Target, phenol hydroxylase from Gammaproteobacteria (possibly a single domain of it): MMVNSNVESDEPIKQAHFVHVTGILKNKFVEFDYSIGTPTLYVELVLPFKQFRQFCIKHDVEELTTEQQHEVELDKLKWRHGQLD

Starting nanobody, numbered sequentially along the chain: QVQLVESGGGLVQTGGSLRLSCAASGRSLMAYSMGWFRQAPGKEREFVSSIRWLGGDTFYANSVKGRFTISRDNAKNTVYLQMNSLKAEDTAVYYCAARTSDDGDPTYPSSYDYWGQGTQVTVSS

The two are predicted to dock like this:
């Protein structure tokens, strides 16, 4: 156990901001899912192109990986069908 | 502030291939349109290729079309330039650049806000 390896370990953990584009509306707006820390807990947003780009820069957003997108889609199926257990 | 670091340059024989990487730190590249430029000794920096931030549209200088391919992997925060069929004329320092607005012509260096320090590519016969 390496207790002396990093003094910054006491700092708050910064959460990643995720964006996943889901559509383009009327060639003017970007539809996207936005989440902080947990990609499956997202909100659906719509912004014009320039505002969306500014939003992405302001929040230093990351794109979901293919694996994260897959996890989000699986989670949607569980929610839609009541866990599917 | 995004910091860009190019890698993958080196010495290669004509007809060979190299893949350049441009790794970003400090900020995600997701909202940035990216470009590759090159500068040979005694010449001005010239456009090589670009890729848009959204939609993935790519553009190439005529001198590299069919031989070079730009790509990006936002999950790795990295942009690539695959260079095939290399010629002596491709010898240059290659620079990665990023821009936050697509209003300007992507072939002009003045349209880019952030630049890497460059990586040397030398093509010998």

All structures and effects on binding described here are computed, not measured.

## Mutant 1: L54V

L54V, compared with the starting design, is predicted to reduce affinity for the target. Leu54, in the binder's CDR2, rests against Phe49 on a target helix. Valine is shorter and branches closer to the backbone, so it may not reach that ring, but the mutant has no reliable pose in which to check. The starting design remains the reference, the best design so far.

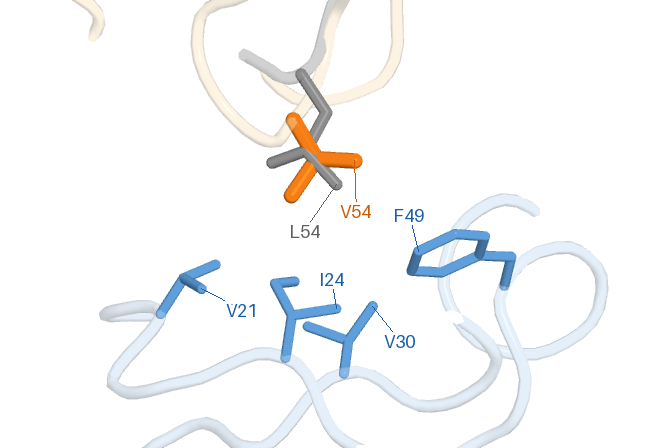
L54V near target Val21, Ile24, Val30 and Phe49, with the old side chain in gray, the new one in orange and target residues in blue. The close-ups each come from a single predicted structure, whose polar contacts are dashed; the text goes by what most predictions agree on, which may be fewer bonds.

## Mutant 2: S28N/S101H

After S28N/S101H, the predicted affinity is higher. In CDR1, Ser28 hydrogen-bonds through its backbone to target Asp60 and through its hydroxyl to the backbone of target Val61. Asn28 keeps the first bond, trades the second for bonds to Asp60's backbone and side chain, and lies against both residues. In CDR3, serine and histidine at 101 each only graze target Arg53. The contacts point toward Asn28, though neither swap is tested alone. Both enter the reference.

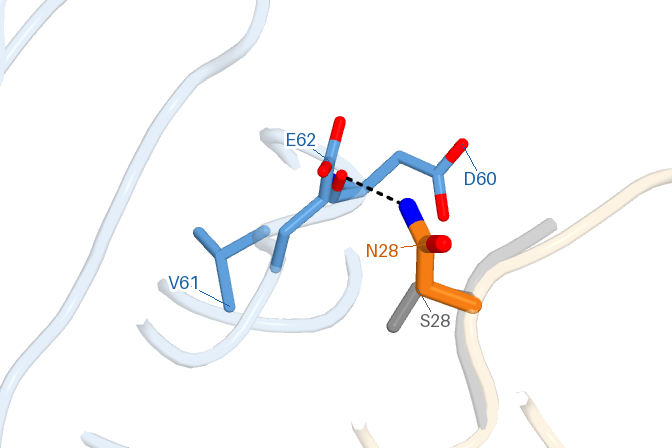
S28N beside target Asp60, Val61 and Glu62.

## Mutant 3: S33D

S33D seems to help binding in the prediction. Ser33, in CDR1, makes a hydrogen bond to target Arg53, and aspartate turns this into a salt bridge. The binder's Arg52 now also sits near that target arginine, an unfavorable pairing of positive charges, but the new bridge apparently outweighs it. Asp33 is carried forward.

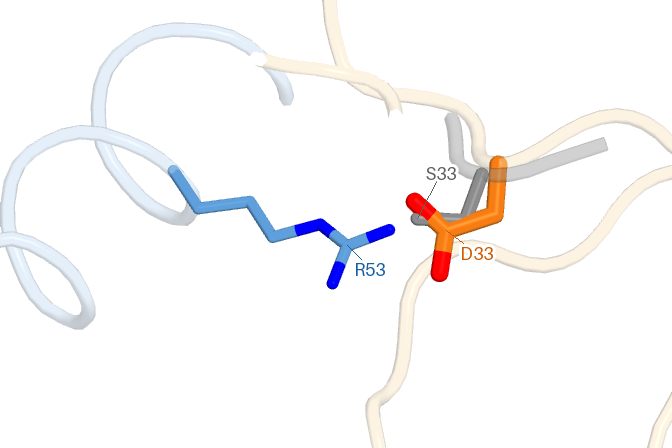
S33D beside target Arg53.

## Mutant 4: N28D

Modelling N28D suggests poorer binding to the target. Asp28 keeps its own backbone bond to target Asp60 and its contact with Val61, but loses the bond to Asp60's backbone and lands next to Glu62. Aspartate cannot donate a hydrogen bond as the amide does, and its charge is probably unwelcome on this acidic loop. Elsewhere, binder Arg27 gains packing with target Ile57, while binder Asn74 loses packing with target Glu63. Asn28 stays.

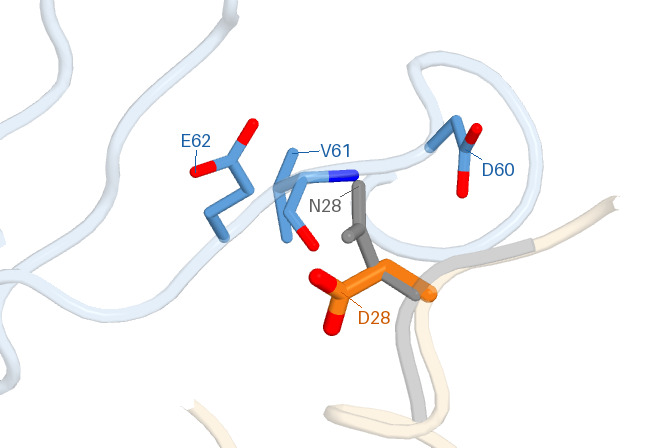
N28D beside target Asp60, Val61 and Glu62.

## Mutant 5: D33Y

D33Y, compared with the reference, is predicted to reduce affinity sharply. It replaces the carboxylate that pairs with target Arg53 with a large neutral ring, and no dependable pose emerges. Losing the charge may not be the whole story: neutral serine does give a pose here, so tyrosine's bulk is also a suspect. Asp33 stays.

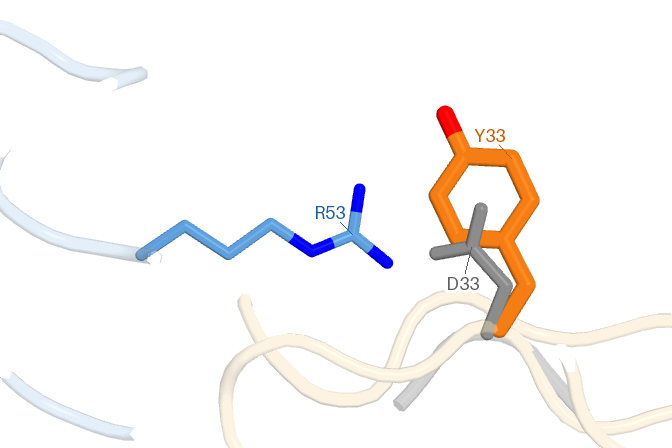
D33Y, overlaid on the reference pose, beside target Arg53.

## Mutant 6: R27D

After R27D, the predicted affinity is much lower. In the reference, Arg27 of CDR1 lies along target Asp60, forms a salt bridge with it and hydrogen-bonds to the backbone of target Ile57. Aspartate is short, lacks the hydrogen-bond donors and would face Asp60 with a like charge. That is a plausible cause, although the mutant's placement is too uncertain to confirm it. The swap is dropped.

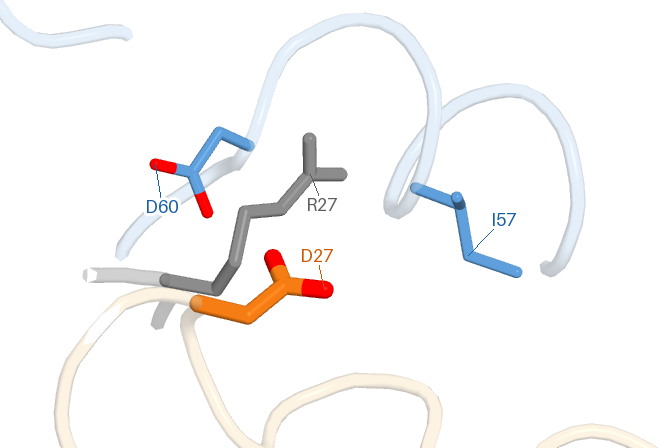
R27D beside target Ile57 and Asp60.

## Mutant 7: Y32R

Y32R seems to hurt modelled binding badly. Tyr32, in CDR1, makes only glancing contact with target Arg53, so its contacts do not explain a loss this large, and the mutant cannot be placed with confidence. The new arginine might repel Arg53, or the ring might be needed to shape the binder's own loops. Tyr32 stays.

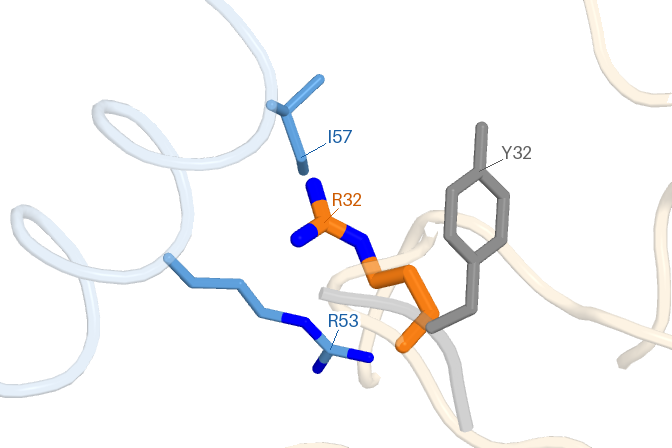
Y32R, overlaid on the reference pose, near target Arg53 and Ile57.

## Mutant 8: N28F

The prediction for N28F suggests far poorer binding. Asn28 fits against target Asp60 and Val61 and offers its amide to the loop's backbone. Phenylalanine has no side-chain group for that bond and brings a rigid, greasy ring to a polar surface. Either could matter, and there is no trustworthy pose to separate them. The reference is unchanged.

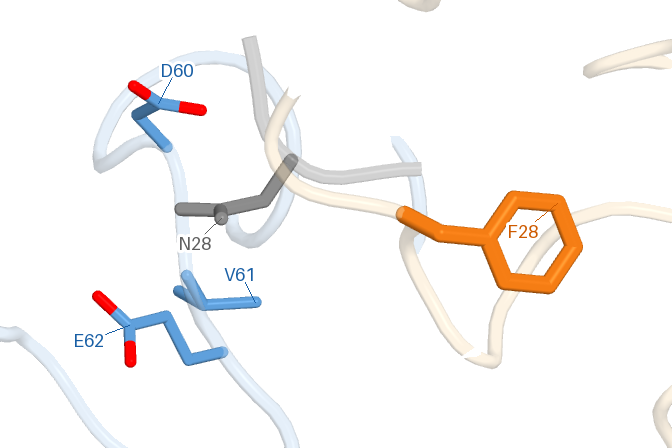
N28F beside target Asp60, Val61 and Glu62.

## Mutant 9: A31I

A31I, set against the reference, is predicted to weaken binding greatly. Ala31, in CDR1, touches target Ile57 and makes a backbone hydrogen bond to target Arg53. Isoleucine keeps both and adds target Cys56, while binder Leu54 picks up target Val30. However, binder Asn28 loses its hydrogen bonds to target Asp60, and binder Arg27 no longer packs against that residue. The larger side chain probably wedges CDR1 away from the acidic loop, costing more than the added packing returns. Ala31 stays.

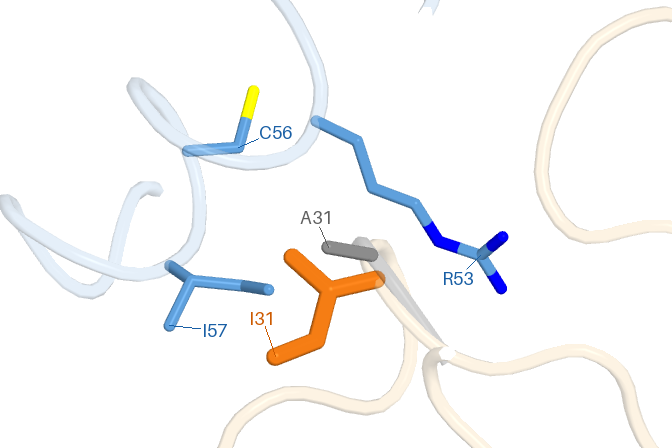
A31I against target Arg53, Cys56 and Ile57.

## Mutant 10: R27E/L54I

After R27E/L54I, the expected affinity is much lower, and the pose is unresolved. Glutamate reverses the charge of binder Arg27, which pairs with target Asp60. Isoleucine changes the branching of binder Leu54, which by now contacts both Phe49 and Phe52 of the target. The result echoes R27D and L54V, but the loss cannot be divided between the two swaps. Neither is kept.

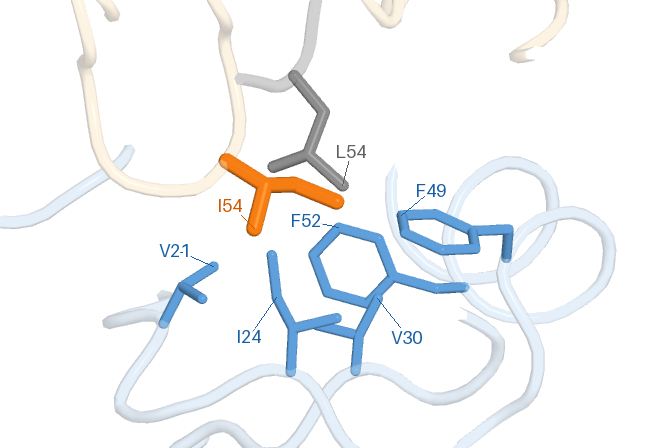
L54I near target Val21, Ile24, Val30, Phe49 and Phe52.

## Mutant 11: W53V

W53V appears to do serious harm to predicted binding. The binder's Trp53, in CDR2, lies against target Phe52 and Arg53, whereas valine reaches only the arginine. The effect spreads: binder Arg99 and Thr100 lose their backbone hydrogen bonds to target Arg53, and binder Met30 loses target Val61. The broad indole ring may therefore both cover the helix and hold the arginine where CDR3 can meet it. Trp53 stays.

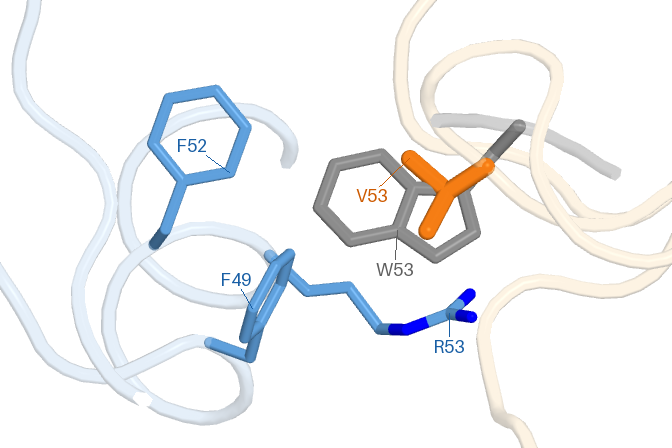
W53V against target Phe49, Phe52 and Arg53.

## Mutant 12: N28R/H101Y

Modelling N28R/H101Y points to poorer binding. Arg28 keeps its backbone bond to target Asp60 and stretches along Asp60, Val61 and Glu62, but it forms no salt bridge and lacks asparagine's bond to the loop's backbone. Tyr101, like histidine, just brushes target Arg53. The missing bond is a reasonable explanation, though Tyr101 cannot be ruled out. Both swaps are dropped.

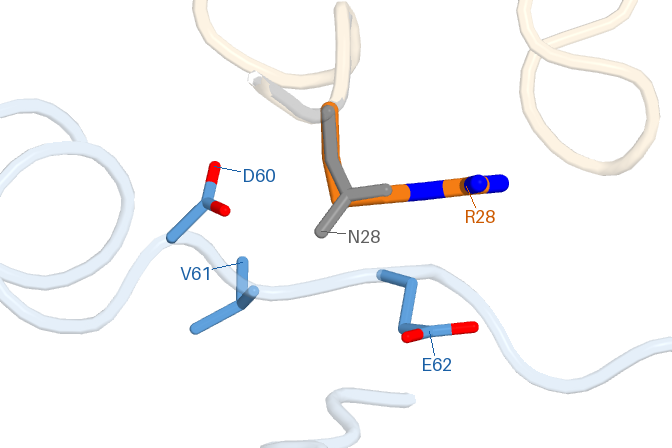
N28R beside target Asp60, Val61 and Glu62.

## Mutant 13: M30Y

M30Y, compared with the reference, is predicted to enhance affinity. Met30, in CDR1, occupies a largely hydrophobic site formed by target Val19, Phe52, Cys56, Val61 and Glu63. Tyrosine keeps all of these except Phe52. Binder Ala31 gains contact with Cys56, while binder Asn74 loses its packing with Glu63. The contacts alone show no obvious gain, but a broad, rigid ring may fill the site better than a flexible chain. Tyr30 joins the reference.

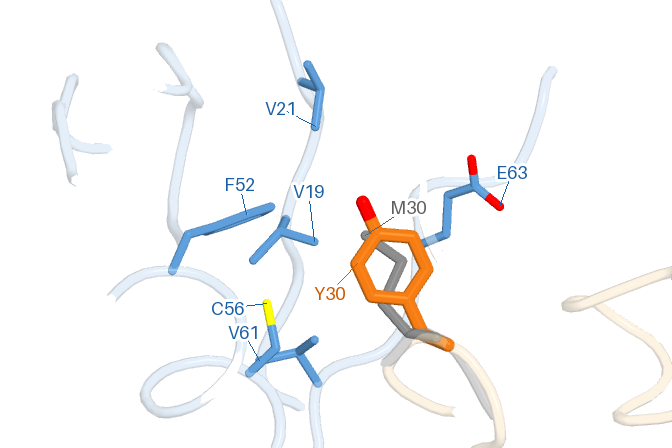
M30Y among target Val19, Val21, Phe52, Cys56, Val61 and Glu63.

## Mutant 14: Y30T

After Y30T, the computed affinity is lower. Threonine still touches target Val61 and Glu63 and adds a hydrogen bond to Val61's backbone, but falls short of Val19 and Cys56. Binder Ala31 also loses Cys56, while binder Asn74 packs with Glu63 again. A new hydrogen bond at the rim apparently does not make up for leaving the hydrophobic site underfilled. Tyr30 stays.

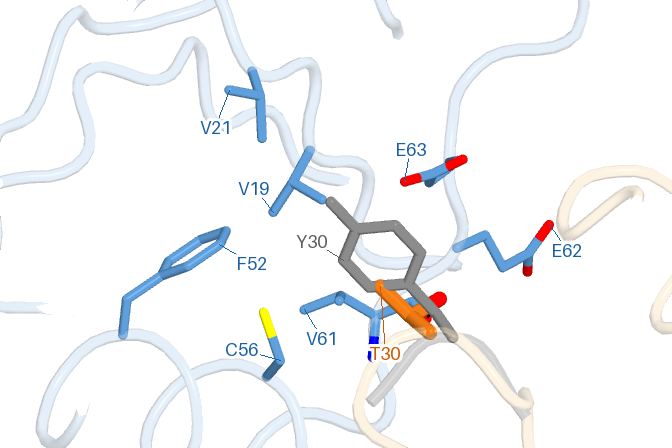
Y30T among target Val19, Phe52, Cys56, Val61 and Glu63.

## Mutant 15: Y30A/A31G

Y30A/A31G seems to hurt binding in the model. Ala30 only skims target Cys56, Ile57 and Val61, and loses tyrosine's contacts with Val19 and Glu63. Gly31 retains the backbone bond to target Arg53 but has no methyl group to set against Cys56 and Ile57. Binder Asn74 regains packing with Glu63. Both swaps remove nonpolar contact, so either or both could be responsible. The reference stands.

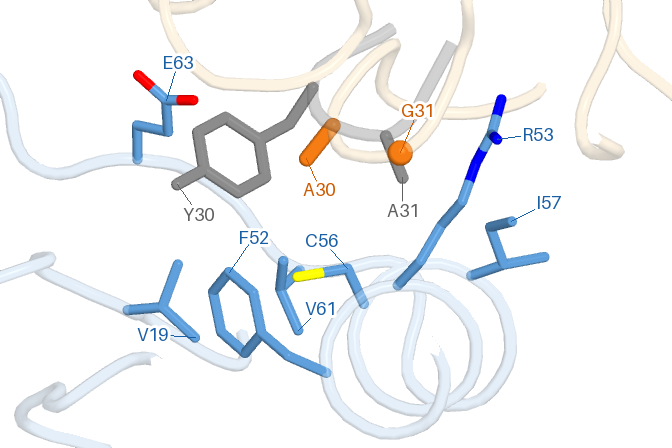
Y30A/A31G near target Val19, Arg53, Cys56, Ile57, Val61 and Glu63.

## Mutant 16: G26R/D33N

The calculation for G26R/D33N suggests far poorer binding and yields no convincing pose. Gly26, at the start of CDR1, hardly contacts target Asp60, but glycine allows backbone shapes that arginine may not tolerate. Asn33 has about the size of aspartate without the charge needed for the salt bridge to target Arg53. Which change matters more is unknown, and neither is kept.

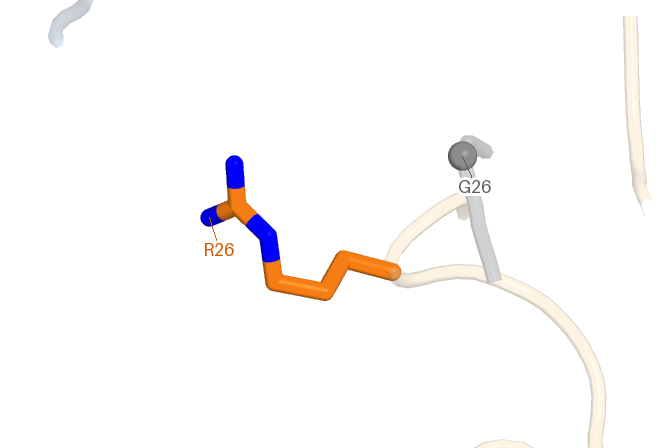
G26R, overlaid on the reference pose, with no target residue near enough to be drawn.

## Mutant 17: N28Y/R99P

N28Y/R99P, relative to the reference, is predicted to reduce affinity steeply. Tyr28 puts a ring where asparagine bonds to target Asp60, much as N28F does. Arg99, in CDR3, hydrogen-bonds to target Arg53 through its backbone, and proline restricts backbone geometry and could distort that loop. Without a credible pose or a test of either swap alone, the cause stays open. Both are dropped.

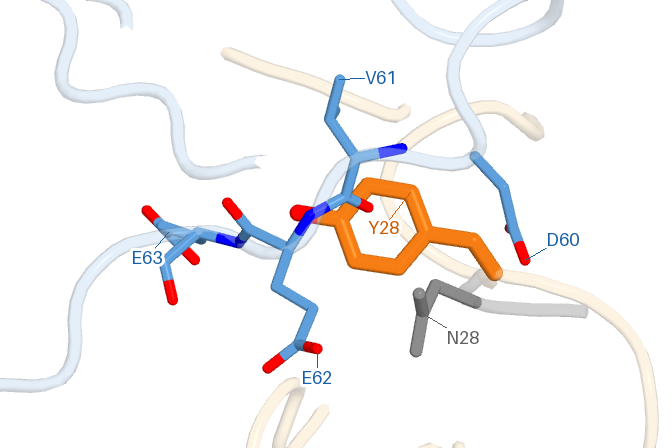
N28Y, overlaid on the reference pose, beside target Asp60, Val61, Glu62 and Glu63.

## Mutant 18: D33E/W53Q

After D33E/W53Q, the predicted affinity is much lower, and the binding mode is uncertain. Glu33 keeps the negative charge but is longer, which may misalign the salt bridge to target Arg53. Gln53 removes the binder ring that covers target Phe52 and Arg53. W53V shows that losing this ring can be costly by itself, so this mutant says little about glutamate at 33. Neither swap is kept.

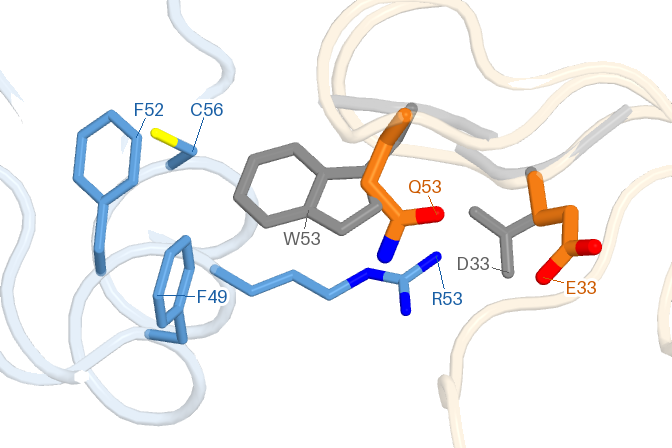
D33E/W53Q, overlaid on the reference pose, near target Phe49, Phe52, Arg53 and Cys56.

## Final design

The best design overall is mutant 13, which carries S28N/M30Y/S33D/S101H. It is predicted to bind far better than the starting nanobody, and its interface is modelled with confidence.

Final sequence: QVQLVESGGGLVQTGGSLRLSCAASGRNLYAYDMGWFRQAPGKEREFVSSIRWLGGDTFYANSVKGRFTISRDNAKNTVYLQMNSLKAEDTAVYYCAARTHDDGDPTYPSSYDYWGQGTQVTVSS

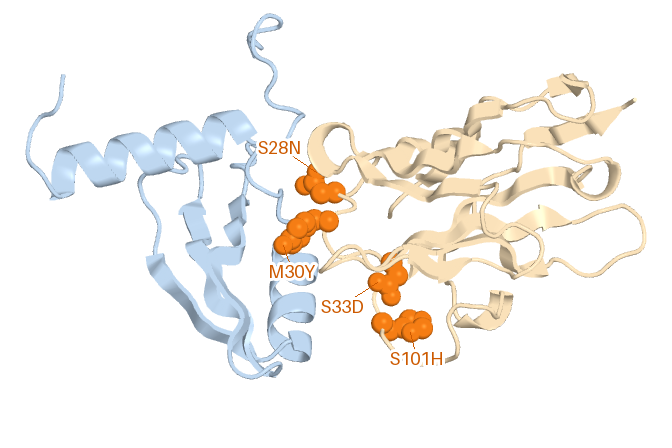
The whole final complex, with the target in pale blue, the binder in pale orange and the side chains that differ from the start as orange spheres.

## What the target wants

The predictions favor a binder that surrounds target Arg53. Binder Asp33 and Asp102 form salt bridges with it, the backbones of Ala31, Arg99, Thr100 and His101 hydrogen-bond to it, and Trp53 lies against it and target Phe52. Position 33 does best with a short acidic side chain, and binder position 53 with its large aromatic ring. No mutant isolates the value of the His101 side chain.

On the target's acidic loop, the predictions favor arginine at binder position 27 to pair with Asp60, and a compact neutral hydrogen-bond donor at 28, with asparagine the best tried. Framework Asn74 adds a hydrogen bond to target Glu63.

The hydrophobic contacts appear to depend on size. Binder position 30 prefers a large side chain, here tyrosine, that reaches target Val19, Cys56 and Val61. Position 31 suits alanine, which touches target Cys56 and Ile57 without displacing CDR1. Position 54 suits leucine against target Phe49 and Phe52.

The predictions argue against acidic residues at binder positions 27 and 28, rings at 28 and 33, bulk at 31, arginine at 32, and smaller side chains at 30, 53 and 54. Gly26 and Arg99 are changed only in paired swaps, so the case for keeping them is weaker.